Client: The target is the archaeal large ribosomal subunit protein uL29. Which part of it does the minibinder address?

Consultant: A mostly helical surface, with several arginines alongside small and hydrophobic residues. All the structures and binding outcomes here are computed from modeled complexes, not measured.

Client: The target sequence is MAKSTAELRGLSVPELEGRLVEIKSDLARERALIASGTRAEKPSKIRGMRRMVARILTIISNKKAGVKVLK

The starting binder, our first working design, is MSDEEEIEEGEPGAETLRVQKSLLDTVEPDQDPPEDEAEDLYEIFSDIIAFLRHRLAAGAPAPAYLRRQLARAERVHRRLRRYIRRLRRARAA

Predicted complex (target, then binder):
Amino acid sequence: MAKSTAELRGLSVPELEGRLVEIKSDLARERALIASGTRAEKPSKIRGMRRMVARILTIISNKKAGVKVLK
Amino acid sequence: MSDEEEIEEGEPGAETLRVQKSLLDTVEPDQDPPEDEAEDLYEIFSDIIAFLRHRLAAGAPAPAYLRRQLARAERVHRRLRRYIRRLRRARAA
Repeated sequence: MAKSTAELRGLSVPELEGRLVEIKSDLARERALIASGTRAEKPSKIRGMRRMVARILTIISNKKAGVKVLK
Repeated sequence: MSDEEEIEEGEPGAETLRVQKSLLDTVEPDQDPPEDEAEDLYEIFSDIIAFLRHRLAAGAPAPAYLRRQLARAERVHRRLRRYIRRLRRARAA
């Protein structure tokens, strides 16, 4: 099963923070390769990584604040 | 603060608000995401709306900005719901 928002909501804050660091690192690497001319820009890949960062940060923020979202 | 109410850098939650704005900027023009991505986006915008409503209720800074982003998020959320219903009707036909 692909990683869904429901599955991400089930992870602990430390696990989510680890995933966030990984995604941010991948995003920075992809951008650096594009800037150096080593790799052609793939907007859909960049967009997907940005969506994942936003998902994870929002879930972390809600968990820390005790915000409940309907299941 | 001579400009519009903007979120100050370094404030708790500022990164979250920034990435949420970036997501809104990319999703608002996106007309036809794949069905499974549309459903997942619908769920994340539920989280975003809950986040923004909580910050407004808690009296967080820049309420005009938060209300503006909340209105944007609610609009995208409704659009995704209509799109998902349309896709489900097409499969059922």

The binder's Asp47 pairs with the target's Arg9 and touches Asn62 and Val69, while Phe51 rests on target Ser61. How would D47N/F51L change engagement?

Consultant: Predicted engagement weakens sharply, and no reliable bound arrangement emerges. Losing the charge, the aromatic ring or both could be responsible.

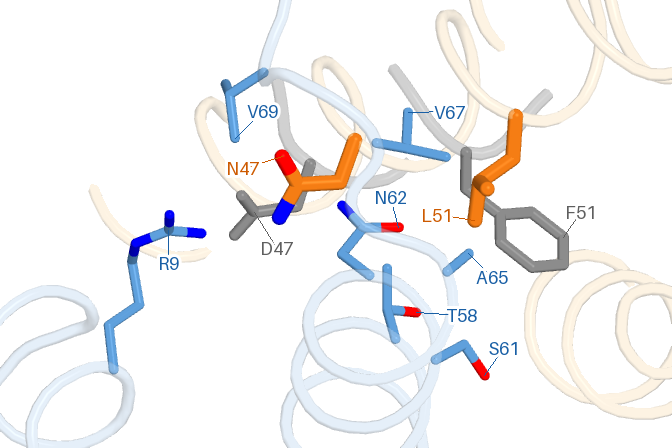
D47N/F51L near target Arg9, Ser61, Asn62 and Val69, with old side chains gray, new ones orange and target residues blue. Throughout, dashed lines are the polar contacts of just the one model drawn; the text counts only contacts that most of the models share.

Client: The binder's Gln31 has no stable contact, and Ser46 grazes target Val69. Is Q31D/S46L a better binder than the working design?

Consultant: No, they're predicted to be on par. Asp31 stays uninvolved, and Leu46 only brushes target Arg9 and Val69 through Lys71, probably burying little surface.

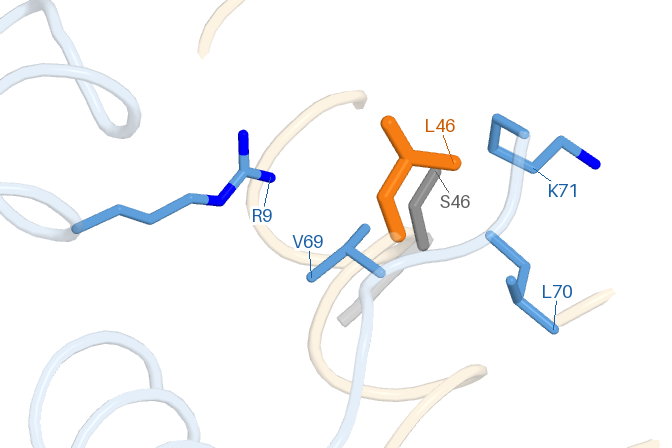
S46L with target Arg9, Val69, Leu70 and Lys71.

Client: In the binder's first helix, Val19 lies against target Ala54 and Leu57, and Val27 skims Arg51. Does V19I/V27I strengthen the hold?

Consultant: No, modeled binding stays roughly where it was. Ile19 swaps target Leu57 for Val53, apparently trading one hydrophobic contact for another, and Ile27 remains marginal.

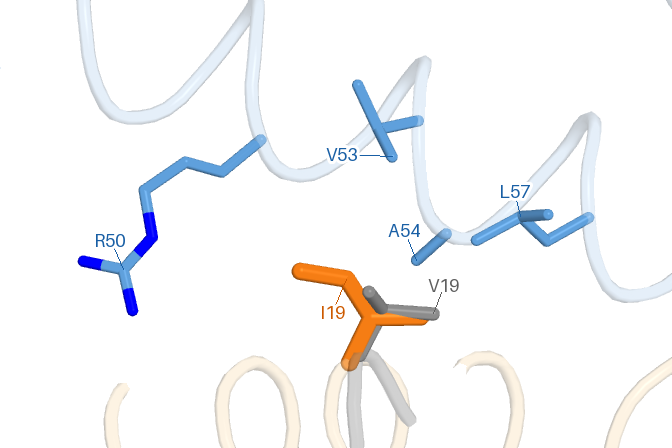
V19I with target Val53, Ala54 and Leu57.

Client: How would V27I/D47G change engagement, given the binder's light Val27 contact and Asp47's salt bridge to target Arg9?

Consultant: Predicted engagement is essentially unchanged. Ile27 makes no lasting contact, and Gly47 keeps only the backbone hydrogen bond to target Asn62. The salt bridge seems dispensable, which casts suspicion on F51L earlier, though Asn47 may behave differently from glycine.

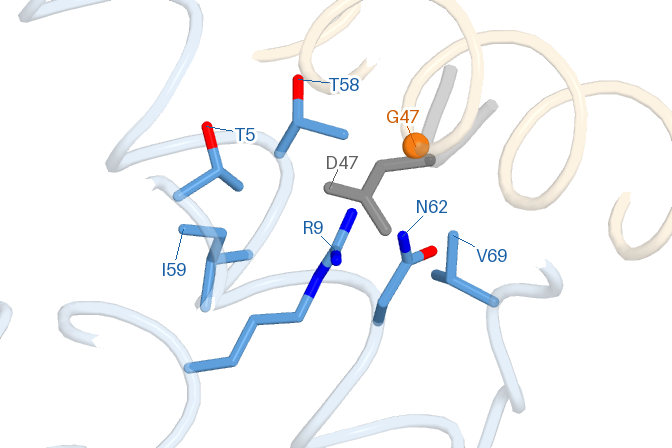
D47G with target Arg9, Asn62 and Val69.

Client: Leu41, in the binder's second helix, leans on target Arg51. Is L41Q the better binder?

Consultant: No, the two are comparable in the predictions. Gln41 hardly reaches the arginine, so that packing probably contributes little.

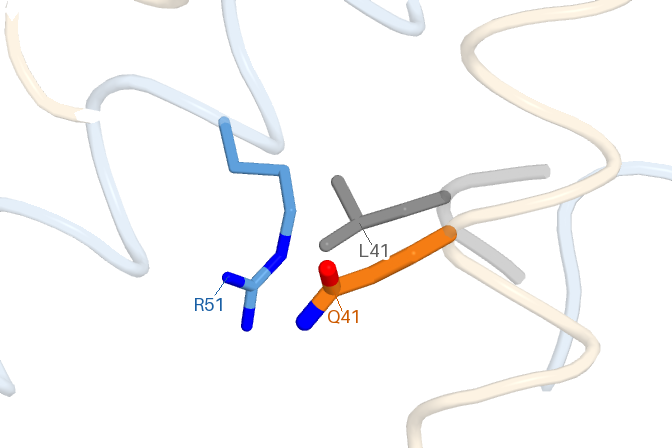
L41Q with target Arg51.

Client: The binder's loop residue Asp30 pairs with target Arg51, and Glu43 pairs with Arg9 while touching Thr5. Does D30S/E43M tighten the hold?

Consultant: No, computed binding stays about level. Both salt bridges go, but Met43 lies along target Thr5, Ala6 and Arg9 and retains a backbone hydrogen bond. Packing may compensate, or those bridges may be worth little.

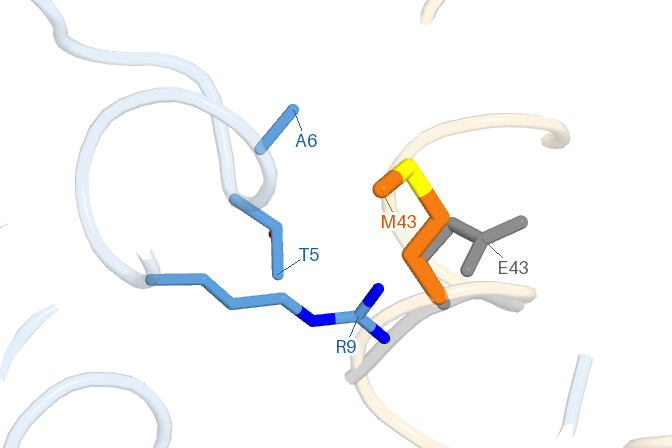
E43M with target Thr5, Ala6 and Arg9.

Client: The binder's Leu23 sits against target Arg51 and Ala54, and Phe51 against Ser61. What would L23E/F51T do to engagement?

Consultant: It greatly weakens predicted engagement, leaving no dependable pose to inspect. This design also replaces Phe51 with something smaller, but putting a charge beside target Ala54 could hurt too.

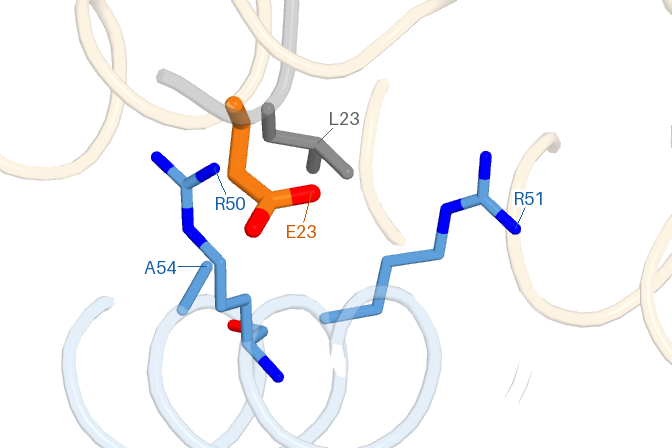
L23E with target Arg50, Arg51 and Ala54.

Client: Is S46T a better binder, starting from the serine's faint contact with target Val69?

Consultant: Yes, it's predicted to be better, and it becomes the working design. Thr46 only grazes target Arg9, Val69 and Leu70. Elsewhere, the binder's Glu37 and Ile44 gain packing on target Arg51, while Glu43 loses its Arg9 bridge. A subtle reseating is plausible, but the local contacts don't explain the gain.

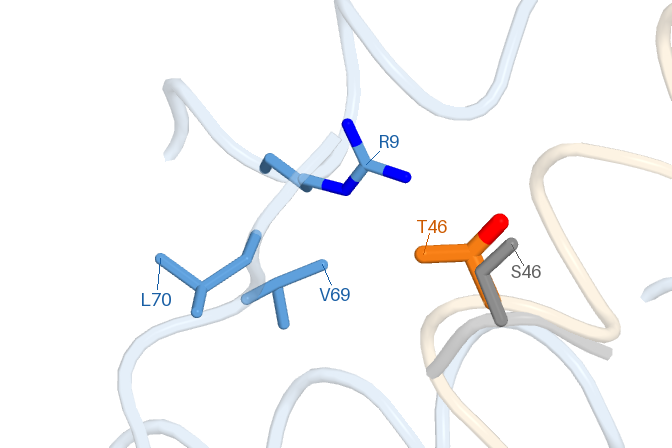
S46T with target Arg9, Val69 and Leu70.

Client: The binder's Ala50 lightly touches target Asn62, Val67 and Val69. Does A50I strengthen the hold?

Consultant: No, predicted binding gets weaker. Ile50 nestles against both valines, yet the binder's Glu37 loses its packing on target Arg51. The added bulk may nudge the helix out of place.

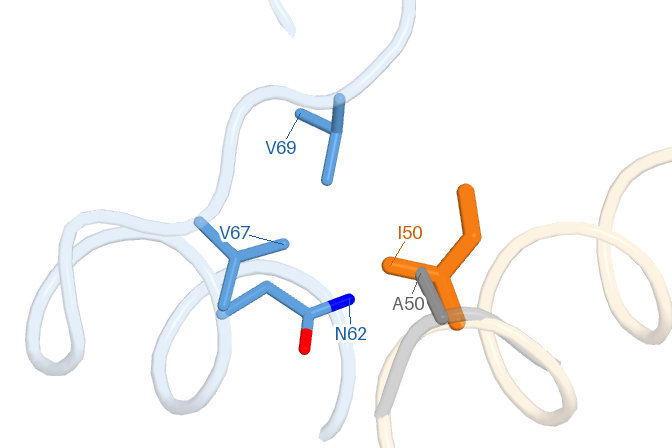
A50I with target Asn62, Val67 and Val69.

Client: The binder's Thr16 touches target Leu57 and hydrogen-bonds to Ser61, while Ile48 now just skims Thr58. How would T16I/I48A affect engagement?

Consultant: Modeled engagement falls steeply. Ile16 contacts target Leu57 and Thr58 but lacks a hydroxyl for Ser61, and Ala48 still skims Thr58. The missing hydrogen bond or a gap between the binder's helices could each be the cause.

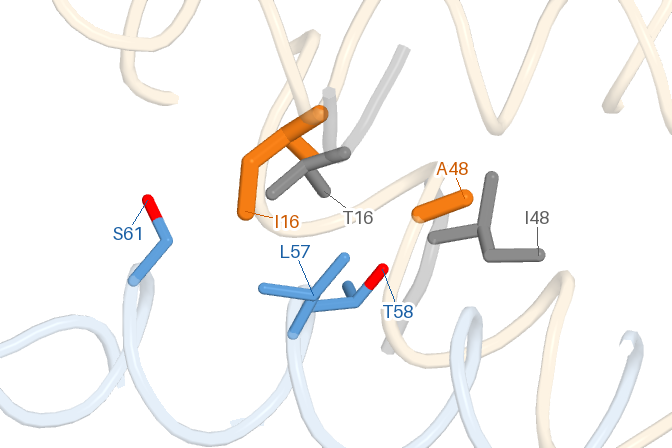
T16I/I48A with target Leu57, Thr58 and Ser61.

Client: The binder's Glu15 forms a salt bridge with target Lys24 and lies on Leu57. Does E15I make a better binder?

Consultant: No, a poorer one by prediction. Ile15 loses the lysine and scarcely meets Leu57, suggesting that a longer, polar side chain fits better.

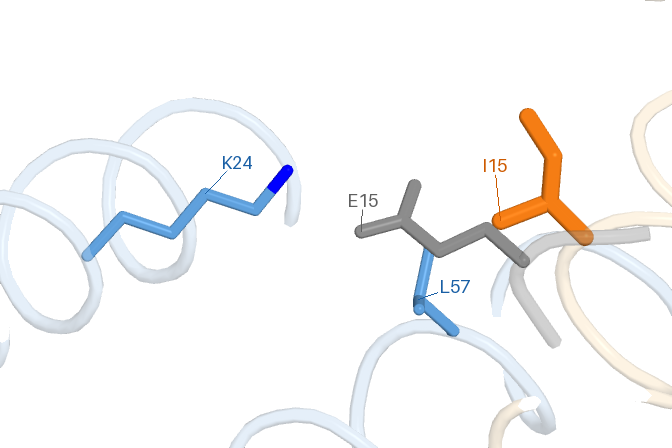
E15I with target Lys24 and Leu57.

Client: The binder's Leu23 currently rests on target Arg51. Does L23F improve the hold?

Consultant: No, binding is expected to weaken. Phe23 adds contact with target Ala54, but the binder's Glu37 again loses its Arg51 packing. The ring may crowd this spot.

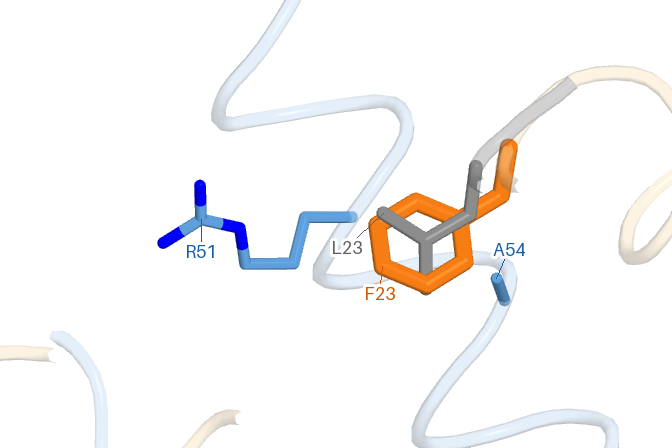
L23F with target Arg51 and Ala54.

Client: Besides Glu15 at target Lys24 and Leu57, the binder has Ile44 against target Arg51 and Arg55. How would E15Q/I44E change engagement?

Consultant: It drops heavily in the predictions, although Gln15 hydrogen-bonds to Lys24 and Glu44 forms salt bridges with both arginines. Isoleucine can cover the arginines' hydrocarbon stems, and burying a charge there may cost more than the bridges repay. This design alone can't separate the mutations.

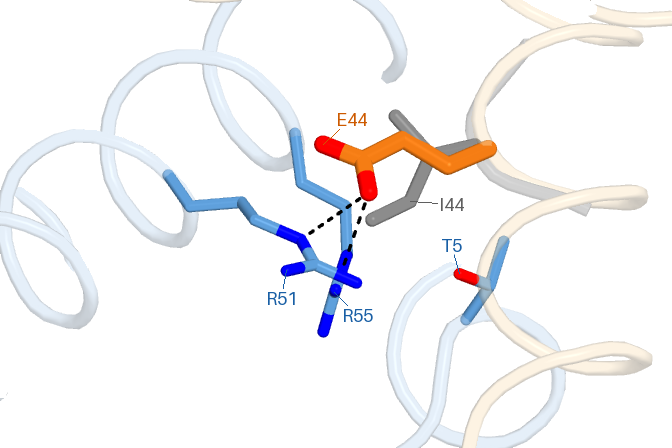
I44E with target Thr5, Arg51 and Arg55.

Client: Is E15Q/F51W the better binder? It alters that same Lys24 partner and the binder's ring on target Ser61.

Consultant: No, they're about equal as modeled. Gln15 keeps target Leu57 without bonding to Lys24, and Trp51 spans Ser61 and Asn62. A larger ring seems acceptable. Unless it masks a cost of E15Q, I44E probably caused the previous loss.

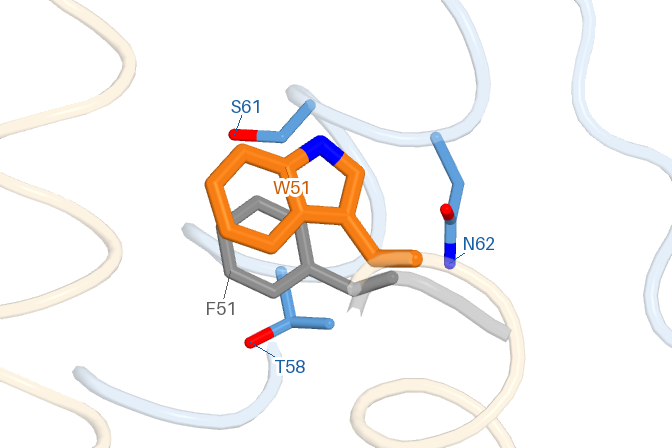
F51W with target Thr58, Ser61 and Asn62.

Client: The binder's Phe51 meets target Ser61, and His54 lies against Ala65 and Val67. Does F51Y/H54P strengthen the hold?

Consultant: No, predicted binding declines. Tyr51 reaches Ser61 and Asn62 as tryptophan does, but Pro54 has no persistent contact. Proline disrupts helices, making it the likelier cause, though it isn't isolated.

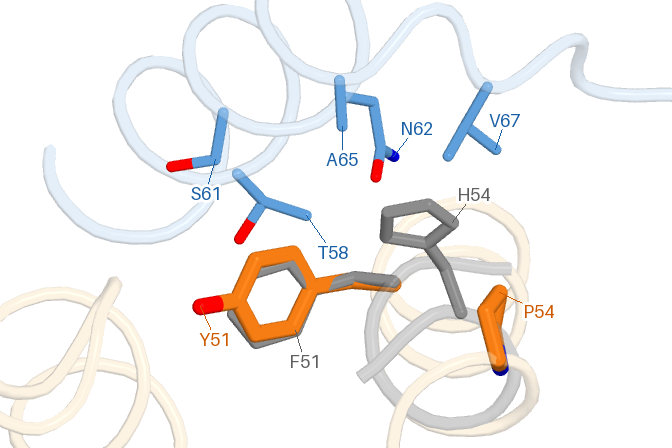
F51Y/H54P with target Ser61, Asn62, Ala65 and Val67.

Client: How would I48Q change engagement, when the binder's Ile48 only brushes target Thr58?

Consultant: It weakens computed engagement. Gln48 brushes Thr58 too, so its contacts offer no explanation. A hydrophobic residue here may support the binder's own fold, which would also fit the loss with T16I/I48A.

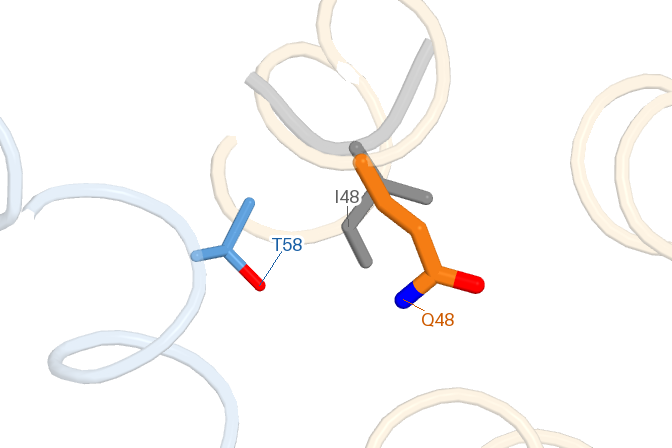
I48Q with target Thr58.

Client: Neither Gly13, in the binder's first helix, nor Tyr65, in its third, has a stable target contact. Is G13Q/Y65F a better binder?

Consultant: Yes, the predictions favor it, so it becomes the working design. Gln13 hydrogen-bonds to target Ser61, and the binder's Ile48 settles onto Thr58. Replacing glycine may also steady the helix. Phe65 stays clear of the target but could act through the fold, so neither mutation gets sole credit.

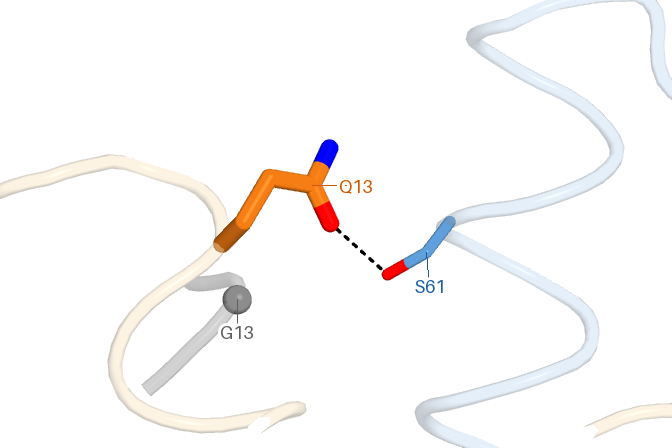
G13Q with target Ser61.

Client: The binder's Asp40 forms salt bridges with target Arg51 and Arg55. Does D40E strengthen the hold?

Consultant: No, modeled binding gets weaker. Glu40 loses both bridges and merely grazes target Met52 and Arg55. The charge is the same, so the extra methylene probably carries the carboxylate out of position.

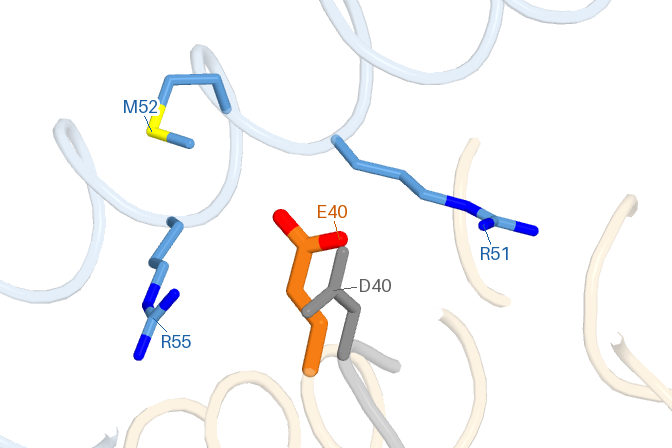
D40E with target Arg51, Met52 and Arg55.

Client: Which design is best overall?

Consultant: The one carrying G13Q/S46T/Y65F, which has a confidently modeled interface and is predicted to bind far better than the start.

Its sequence is MSDEEEIEEGEPQAETLRVQKSLLDTVEPDQDPPEDEAEDLYEIFTDIIAFLRHRLAAGAPAPAFLRRQLARAERVHRRLRRYIRRLRRARAA

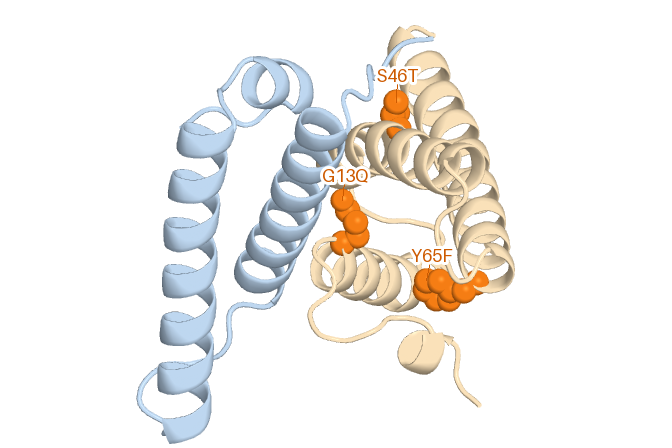
The final complex, with the target pale blue, the binder pale orange and the side chains changed by G13Q/S46T/Y65F as orange spheres.

Client: What does this target want from a binder?

Consultant: The predictions favor two helices that combine hydrophobic packing with well-placed polar groups. On the binder's first helix, they favor Gln13 and Thr16 hydrogen-bonding to target Ser61, a long polar residue at 15, and medium aliphatic residues at 19 and 23, facing the target's stretch from Arg51 to Leu57.

On the second, they favor a short acid at 40 and isoleucine at 44 for target Arg51 and Arg55, threonine at 46, a small residue at 50, a hydrophobic one at 48 and an aromatic ring at 51 against target Ser61. Binder positions 30, 41, 43 and 47 appear more forgiving.

The predictions discourage extra bulk at binder positions 23 and 50, isoleucine at 15, a longer acid at 40 and glutamine at 48. Less certainly, since these come from paired mutations, they discourage losing the hydroxyl at 16, a charge at 44, a smaller residue at 51 and proline at 54. Extra contacts or salt bridges alone don't ensure better predicted binding.